The target is a bacterial HicB family protein.

Target sequence: MSYLKYKGYLGTIEPDLETGELFGKLAFIRDLITYEAETLKALEKAFQESVDGYLESCAELGKSPDQPFKGTFNVRISPELHRKAVLASSNSLNAFVSDAIQEKLMRLGA

Starting nanobody, numbered sequentially like the target: QVQLVESGGGLVQAEGSLRLSCLVSGDYSRYNTMGWYRQAPGKQREFVARIDFIGITKYADSVRGRFTISKDNSKKTLYLQMGSLQPEDTAVYYCRLLSREIYWGQGTQVTVSS

Predicted starting complex, target first:
């Protein structure tokens, strides 16, 4: 999946088959910010302007802007894996899980 | 859920004016892009105007200088002020909201007589 990238934000690139235009939204955040344009180059500009406008709007309203990938997420795993992970981690389950994710990503060529 | 309800269409003589409204009901975000499209009988739906959340507007060449798009976030309403109307502007006008999904209104008929 290819994303537009700007100031730490990611933006989707999606076709509107009814109108022949392109659109997208800021990805992996709770606030819903959308943009659209007629070409990919114009869409990238619209995305960047949307990020800048979002940040400015948050500042004016005294609101903290949403950030993607805060490093906190919920998962559900088997009780057996949970037990083994806890017992195998020495001082930090967070560190153990972080290392495991890094190892898996390295195996996938990430 | 989001719903769009257009109003303000009708019959008007050439060179007349109309103001279309589109009320958004349900979950509304001030950060959404909204626009107007139109479809005349026997033709494809065509772009009329768009406004993003920053306030940047874009118009089809055929309406530039005659139509003005605007929105009022406190009323959750999109507007299209149409001036100098011509018979070629006769169409069903649709409100479009780009939100979690693309939403269309039911349309409102604008008929411009000679």
């Amino acid at each position: 999946m290819s994303y537009l990238k700007y100031k730490g934000y990611l933006g989707t690139i999606e076709p509107d088959l009814e109108t022949g235009e392109l659109f997208g939204k800021l990805a992996f955040i709770r606030d819903l910010i959308t943009y659209e344009a007629e070409t990919l180059k114009a869409l990238e500009k619209a995305f960047q302007e949307s990020v800048d406008g979002y940040l400015e709007s948050c500042a004016e309203l005294g609101k903290s802007p949403d950030q993607p990938f805060k490093g906190t997420f919920n998962v559900r795993i088997s009780p057996e894996l949970h037990r083994k992970a806890v017992l195998a981690s020495s001082n930090s389950l967070n560190a153990f899980v972080s290392d495991a994710i890094q190892e898996k990503l390295m195996r996938l060529g990430a | 859920q989001v719903q769009l309800v257009e109003s303000g269409g009708g019959l008007v003589q050439a060179e007349g004016s109309l103001r279309l409204s589109c009320l958004v009901s349900g979950d509304y975000s001030r950060y959404n892009t909204m626009g107007w499209y139109r479809q005349a009988p026997g033709k494809q739906r065509e772009f009329v105007a768009r406004i993003d959340f920053i306030g940047i507007t874009k118009y089809a060449d055929s309406v530039r200088g005659r139509f003005t798009i605007s929105k009022d976030n406190s009323k959750k309403t999109l507007y299209l002020q149409m001036g100098s109307l011509q018979p070629e502007d006769t169409a069903v006008y649709y409100c479009r909201l780009l939100s979690r999904e693309i939403y269309w209104g039911q349309g409102t008929q604008v008929t411009v007589s000679s």

All structures and binding effects described here come from computation, not measurement.

The first mutant combines Y31E and T33F in CDR1 with I54V in CDR2, and its predicted hold on the target is much weaker. In the starting design, Y31 rests against the target's I33 and Y54 and hydrogen-bonds to S57, while its backbone pairs with target T34. Binder T33 also bonds to T34, and I54 touches target E49. The mutant cannot be placed reliably, and no single replacement can be blamed. The starting sequence remains the working design.

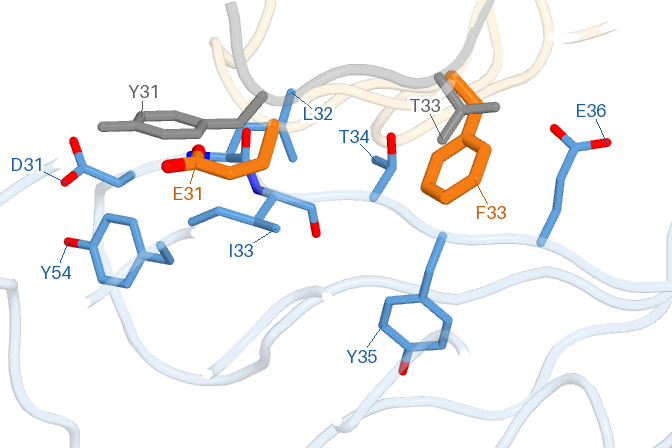
Y31E and T33F, overlaid on the earlier pose near target I33, T34 and Y54, with old side chains gray, new ones orange and target residues blue. In every panel, a dashed line is a polar contact in that particular model; the text goes by what most predictions agree on, which may be fewer bonds.

Due to I102N in CDR3, the modelled interaction is severely undermined. I102 lies against the target's D16 and F23, and with asparagine there, no convincing complex emerges. A polar amide is probably a poor substitute for a hydrocarbon side chain beside the F23 ring. The working design keeps I102.

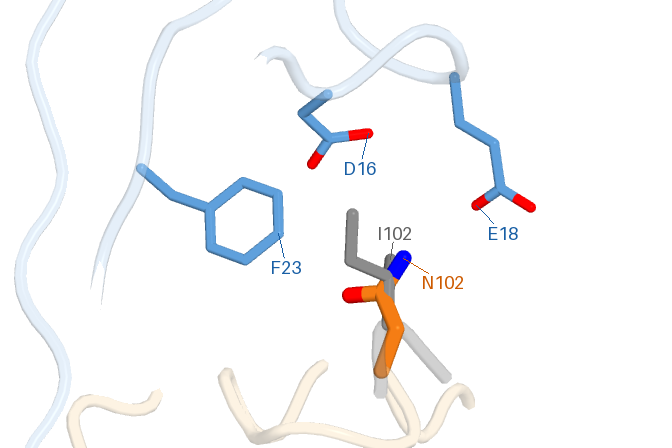
I102N beside target D16, E18 and F23.

Making R96N, L98P and S99R together in CDR3 is likely a setback. R96 forms salt bridges with the target's D16, E21 and E36, while L98 covers F23, T34 and E36 and bonds to T34 through its backbone. Neither N96 nor P98 keeps a stable contact, and proline has no backbone NH to donate. R99 reaches D16 and E36 instead, but this apparently cannot compensate, and CDR1 also loses backbone bonds to the target. The mutant is dropped.

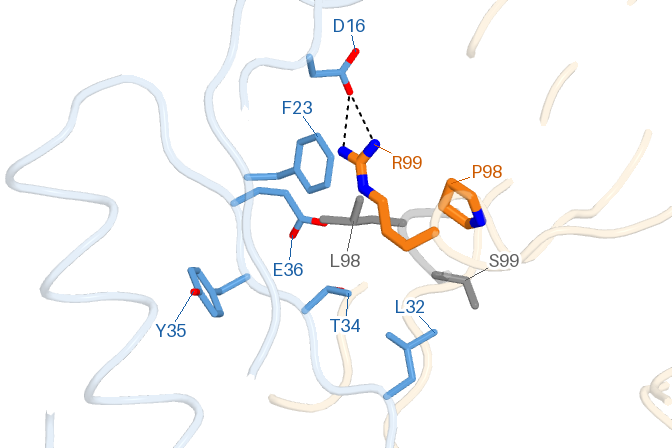
S99R and L98P with target D16, F23, T34 and E36.

Per the model, Y31V with T33H probably lowers affinity sharply. No dependable pose is found for this CDR1 pair. Valine lacks the reach and hydroxyl of Y31, and histidine may be too bulky where binder T33 meets the target's strand at T34. Either could be responsible, and neither is kept.

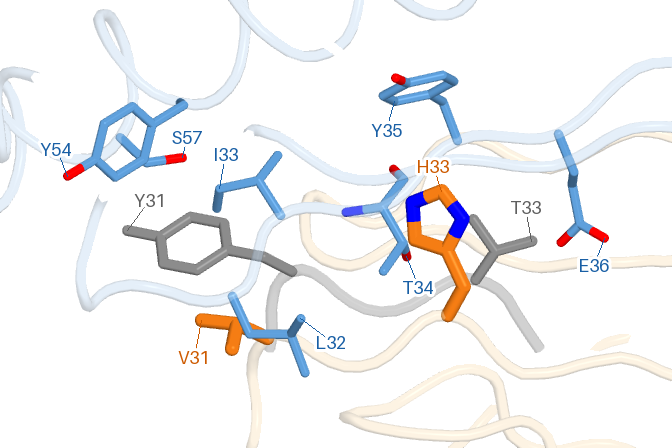
Y31V and T33H near target I33, T34, Y54 and S57.

In the S99G mutant, the binder's predicted hold is essentially unchanged. This CDR3 serine only grazes the target's L32 and T34, and glycine does the same, so the serine side chain seems to contribute little. The working design stays as it is.

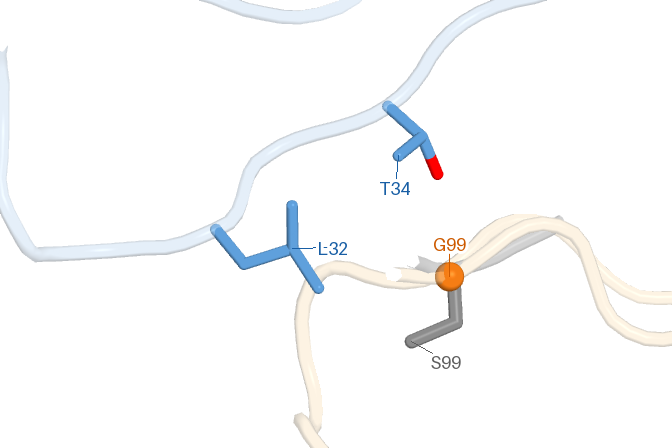
S99G next to target L32 and T34.

With Y31I and N32R in CDR1 and I56L in CDR2, the computed interaction is badly undermined, leaving no credible pose. N32 sits at the fringe of target L32 and T34, and I56 at the fringe of E49. Removing the well-connected Y31 ring is thus a natural suspect, though a long arginine at 32 could also interfere. All three are discarded.

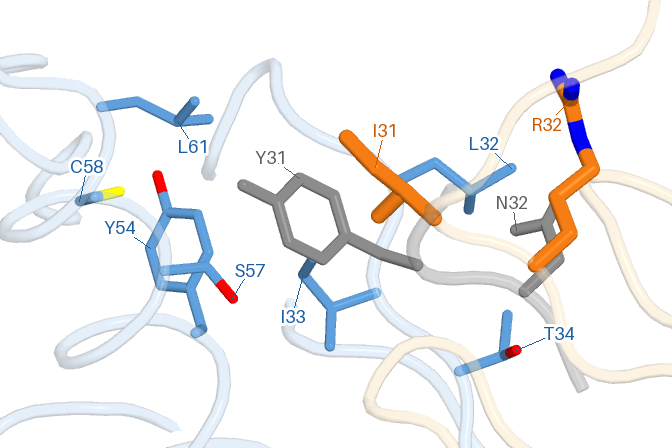
Y31I and N32R near target L32, I33, T34 and Y54.

The combination of S29R, R50T and R96F is likely a major setback. S29 in CDR1 hydrogen-bonds to the backbone of target L32. R50 in CDR2 pairs with the target's E21 and E38, and R96 with D16, E21 and E36. The mutant has no reliable placement. Stripping positive charge from opposite this acidic patch is a plausible cause, although the effect of S29R cannot be separated out. The working design is unaltered.

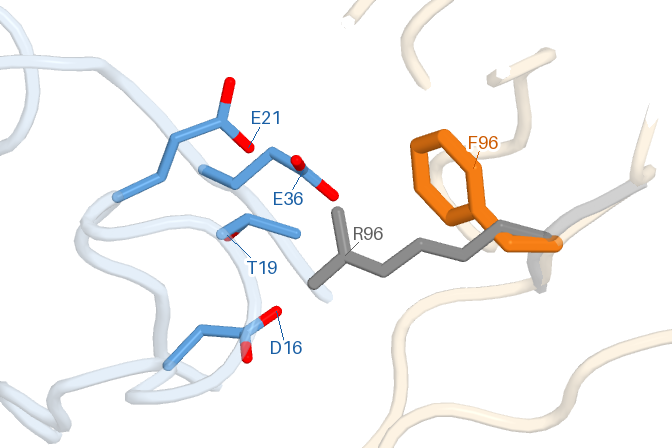
R96F, overlaid on the earlier pose, with target D16, E21 and E36.

According to the model, Y31W probably boosts affinity for the target. Tryptophan preserves the packing on target I33 and Y54, the backbone pairing with T34 and the hydrogen bond to S57, and it extends to the target's D31 and K63. The larger ring seems to fill the space between the target's loop and helix more fully while still offering a hydrogen-bond donor. Elsewhere, binder R100 gains a backbone bond to target K25. This mutant becomes the working design.

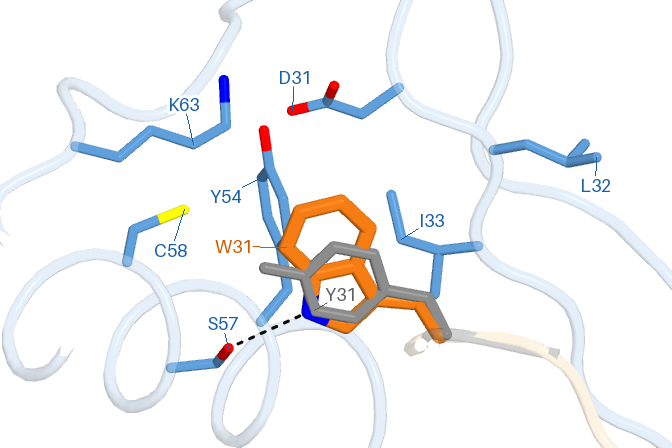
Y31W among target D31, I33, Y54, S57 and K63.

In the mutant carrying R96L and S99E, the predicted hold is far weaker, and the complex cannot be modelled with confidence. Leucine cannot reproduce the salt bridges from R96 to target D16 and E36, and glutamate adds negative charge near an already acidic surface. The charge shift may explain the result, though neither replacement is isolated. Both are rejected.

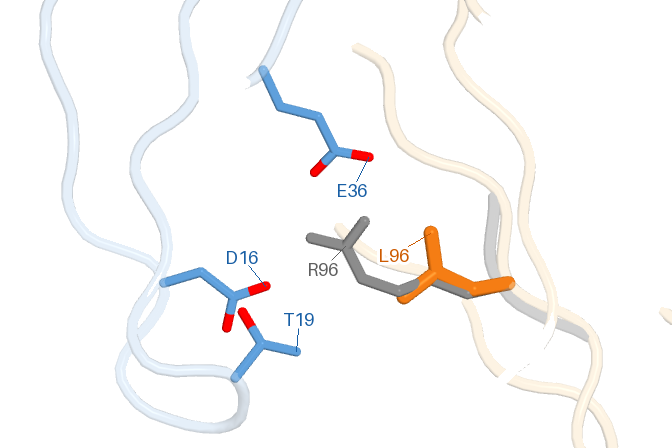
R96L, overlaid on the earlier pose, with target D16, T19 and E36.

Due to R30K in CDR1 and I56V in CDR2, the modelled interaction is reinforced. The local contacts do not explain why: K30 only brushes target L61, which R30 lies against, and V56 gives up a marginal contact with E49. Binder W31 adds packing on target L32, while R100 loses its bond to K25, so a small adjustment in fit may be involved. Both replacements enter the working design.

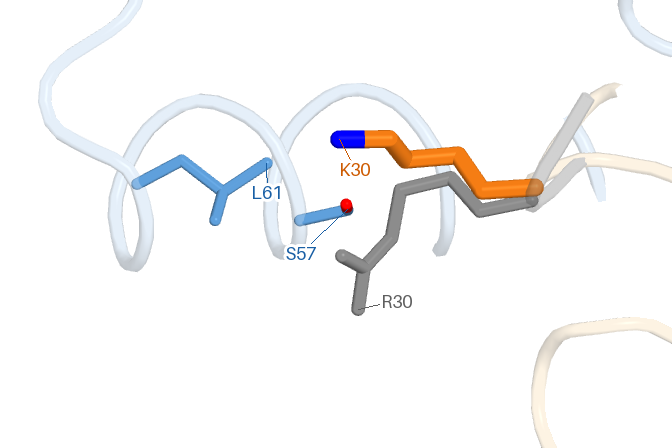
R30K near target S57 and L61.

The reversion W31Y is likely a large setback. Tyrosine retains target I33 and Y54 and the backbone pairing with T34, but loses D31, L32, K63 and, in this background, the bond to S57. Binder S29 also slips off target L32, and added bonds from T33 to target T34 apparently do not make up the difference. This supports the reading that the broader ring matters, and W31 stays.

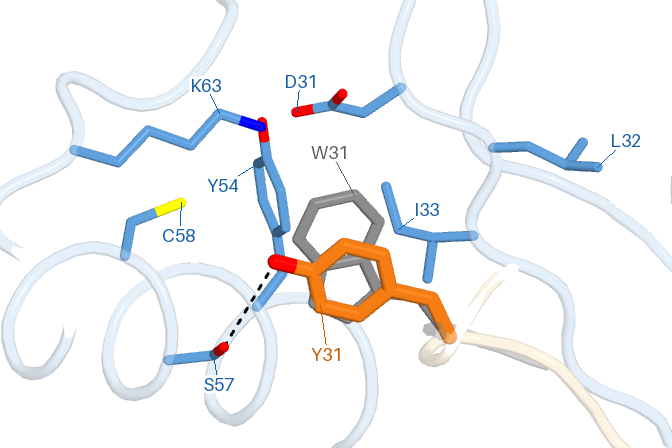
W31Y among target D31, L32, I33, Y54 and K63.

Per the model, K30R, K58R and S99D together probably raise affinity. R30 settles back onto target L61. In CDR2, R58 forms a salt bridge with target E38, which K58 only skims, and D99 now lies against L32. Binder R50 gains a salt bridge to E36 and T33 a bond to the backbone of T34, although binder D52 comes close to the like-charged E49. Credit cannot be assigned to any one replacement, and all three join the working design.

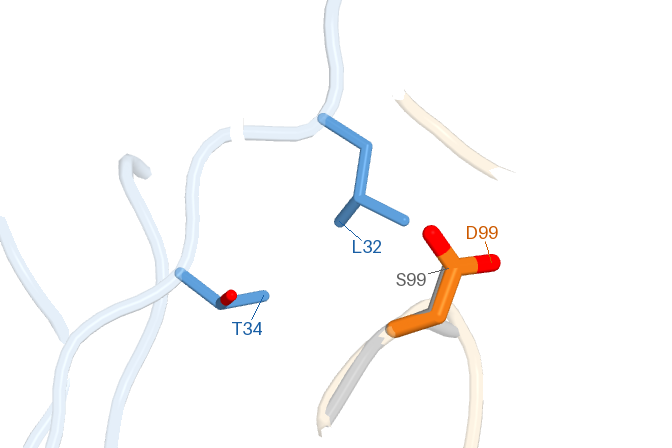
S99D beside target L32 and T34.

In the S29K mutant, the binder's computed hold is weaker. Lysine still touches target L32 but loses the serine's hydrogen bond to its backbone. Farther away, framework R45 loses a salt bridge to target E18, while F47 gains contact with E21. A short hydroxyl side chain seems better suited to reaching the L32 backbone, so S29 is retained.

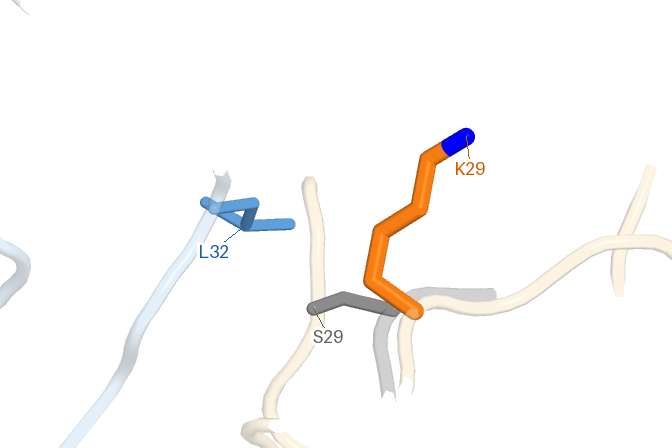
S29K next to target L32.

With S29R, R50F and R58A, the predicted interaction is heavily undermined, and no trustworthy pose remains. The replacements remove the serine that bonds to target L32, the R50 salt bridges to E21, E36 and E38, and the R58 bridge to E38. Neutral side chains probably leave those carboxylates poorly partnered, but position 29 is sensitive on its own and could account for part of the loss. None is adopted.

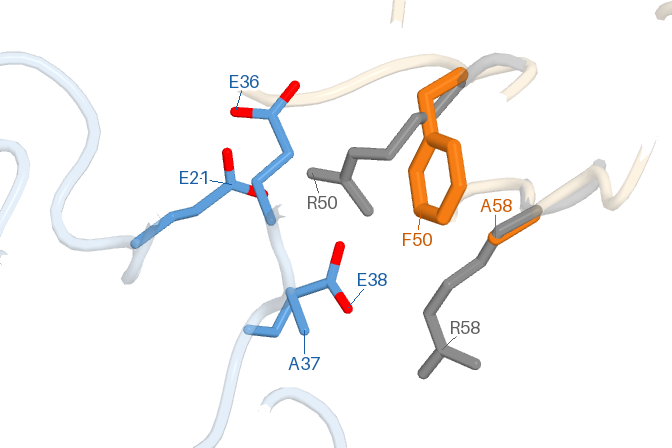
R50F and R58A, overlaid on the earlier pose, with target E21, E36 and E38.

S29L alone is likely a severe setback. Leucine might seem a good neighbor for target L32, yet the mutant yields no convincing complex. Its side chain cannot hydrogen-bond to the L32 backbone and may crowd the loop. Together with S29K, this suggests that the position needs something small and polar. The working design keeps serine.

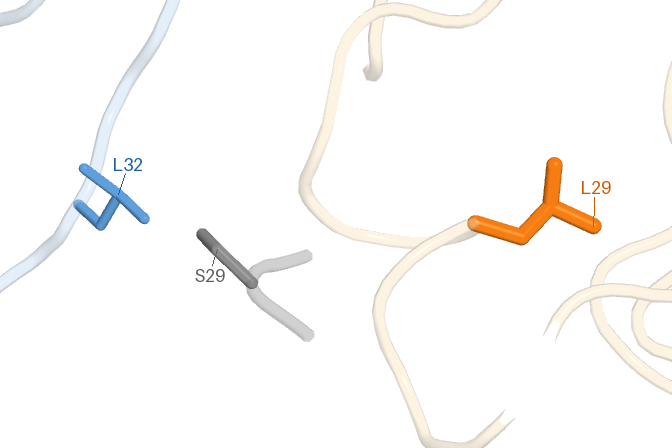
S29L, overlaid on the earlier pose, beside target L32.

By the model's estimate, R58N probably does not alter affinity appreciably. The salt bridge to target E38 disappears, and asparagine finds no lasting partner. That bridge therefore appears dispensable, perhaps because binder R50 also pairs with E38. A contact that looks attractive need not carry much weight. With nothing gained, R58 remains.

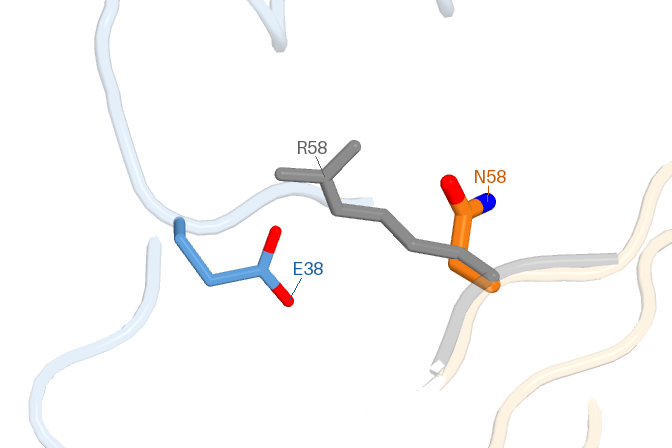
R58N near target E38.

In the D99R mutant, the predicted hold is much weaker. Arginine touches target L32 as aspartate does, and it forms none of the salt bridges seen when it accompanied R96N and L98P. The main changes are in CDR1: S29 loses its bond and packing with L32, and R30 leaves L61, although W31 gains packing on the target's S57 and L61. The long, positive side chain may displace the neighboring loop. D99 is kept.

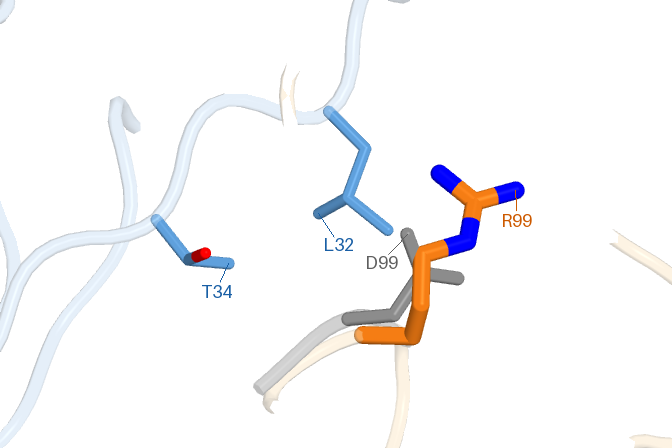
D99R with target L32 and T34.

Due to S29A and W31K, the modelled interaction is greatly undermined, and the binder cannot be positioned with any certainty. Alanine lacks the hydroxyl that bonds to target L32, and flexible lysine offers no broad ring for I33 and Y54. Both positions are sensitive individually, so either or both may be responsible. The mutant is set aside.

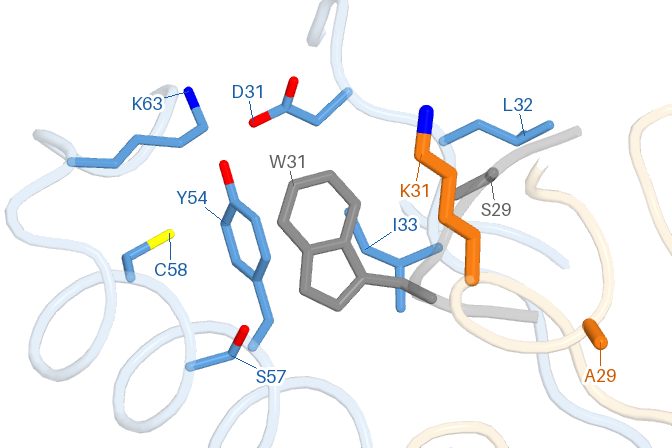
W31K and S29A, overlaid on the earlier pose, near target L32, I33, Y54 and S57.

The best design overall is the working design formed by the K30R, K58R and S99D mutant. It differs from the start by Y31W, I56V, K58R and S99D, and it has a confidently modelled interface and far better predicted binding.

Final sequence: QVQLVESGGGLVQAEGSLRLSCLVSGDYSRWNTMGWYRQAPGKQREFVARIDFIGVTRYADSVRGRFTISKDNSKKTLYLQMGSLQPEDTAVYYCRLLDREIYWGQGTQVTVSS

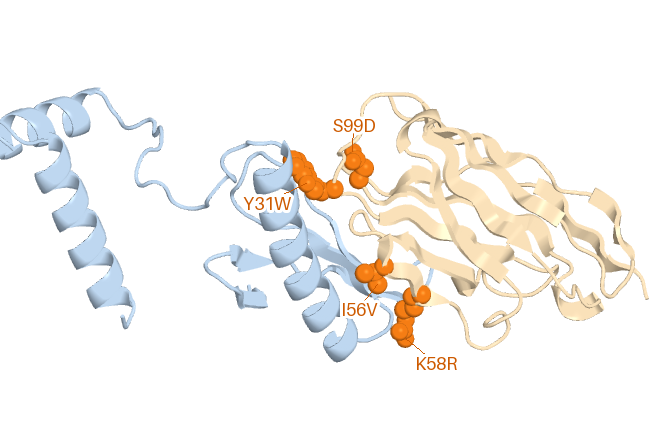
The final complex, with the target pale blue, the binder pale orange and side chains that differ from the start as orange spheres.

For this target, the predictions favor a large aromatic residue at binder position 31, with tryptophan preferred to tyrosine, spanning the target's D31 to I33 loop and the helix bearing Y54 and S57. Next to it, they favor serine at 29, bonded to the backbone of target L32. Binder T33 and L98 join W31 in hydrogen-bonding to target T34, and F53 lies against target I33 and the helix, though the individual contributions of T33, L98 and F53 are untested. Position 102 appears to need a hydrophobic side chain against target F23.

The target's acidic patch of D16, E21, E36 and E38 appears to call for arginines at binder positions 50 and 96. Every mutant lacking either fares worse, though always in company with other replacements. Position 58 is more forgiving, and 99 accommodates serine, glycine or aspartate. The predictions argue against bulky residues at 29, smaller or nonaromatic ones at 31, a polar amide at 102, arginine at 99, and combinations that remove the positive charge facing the acidic patch.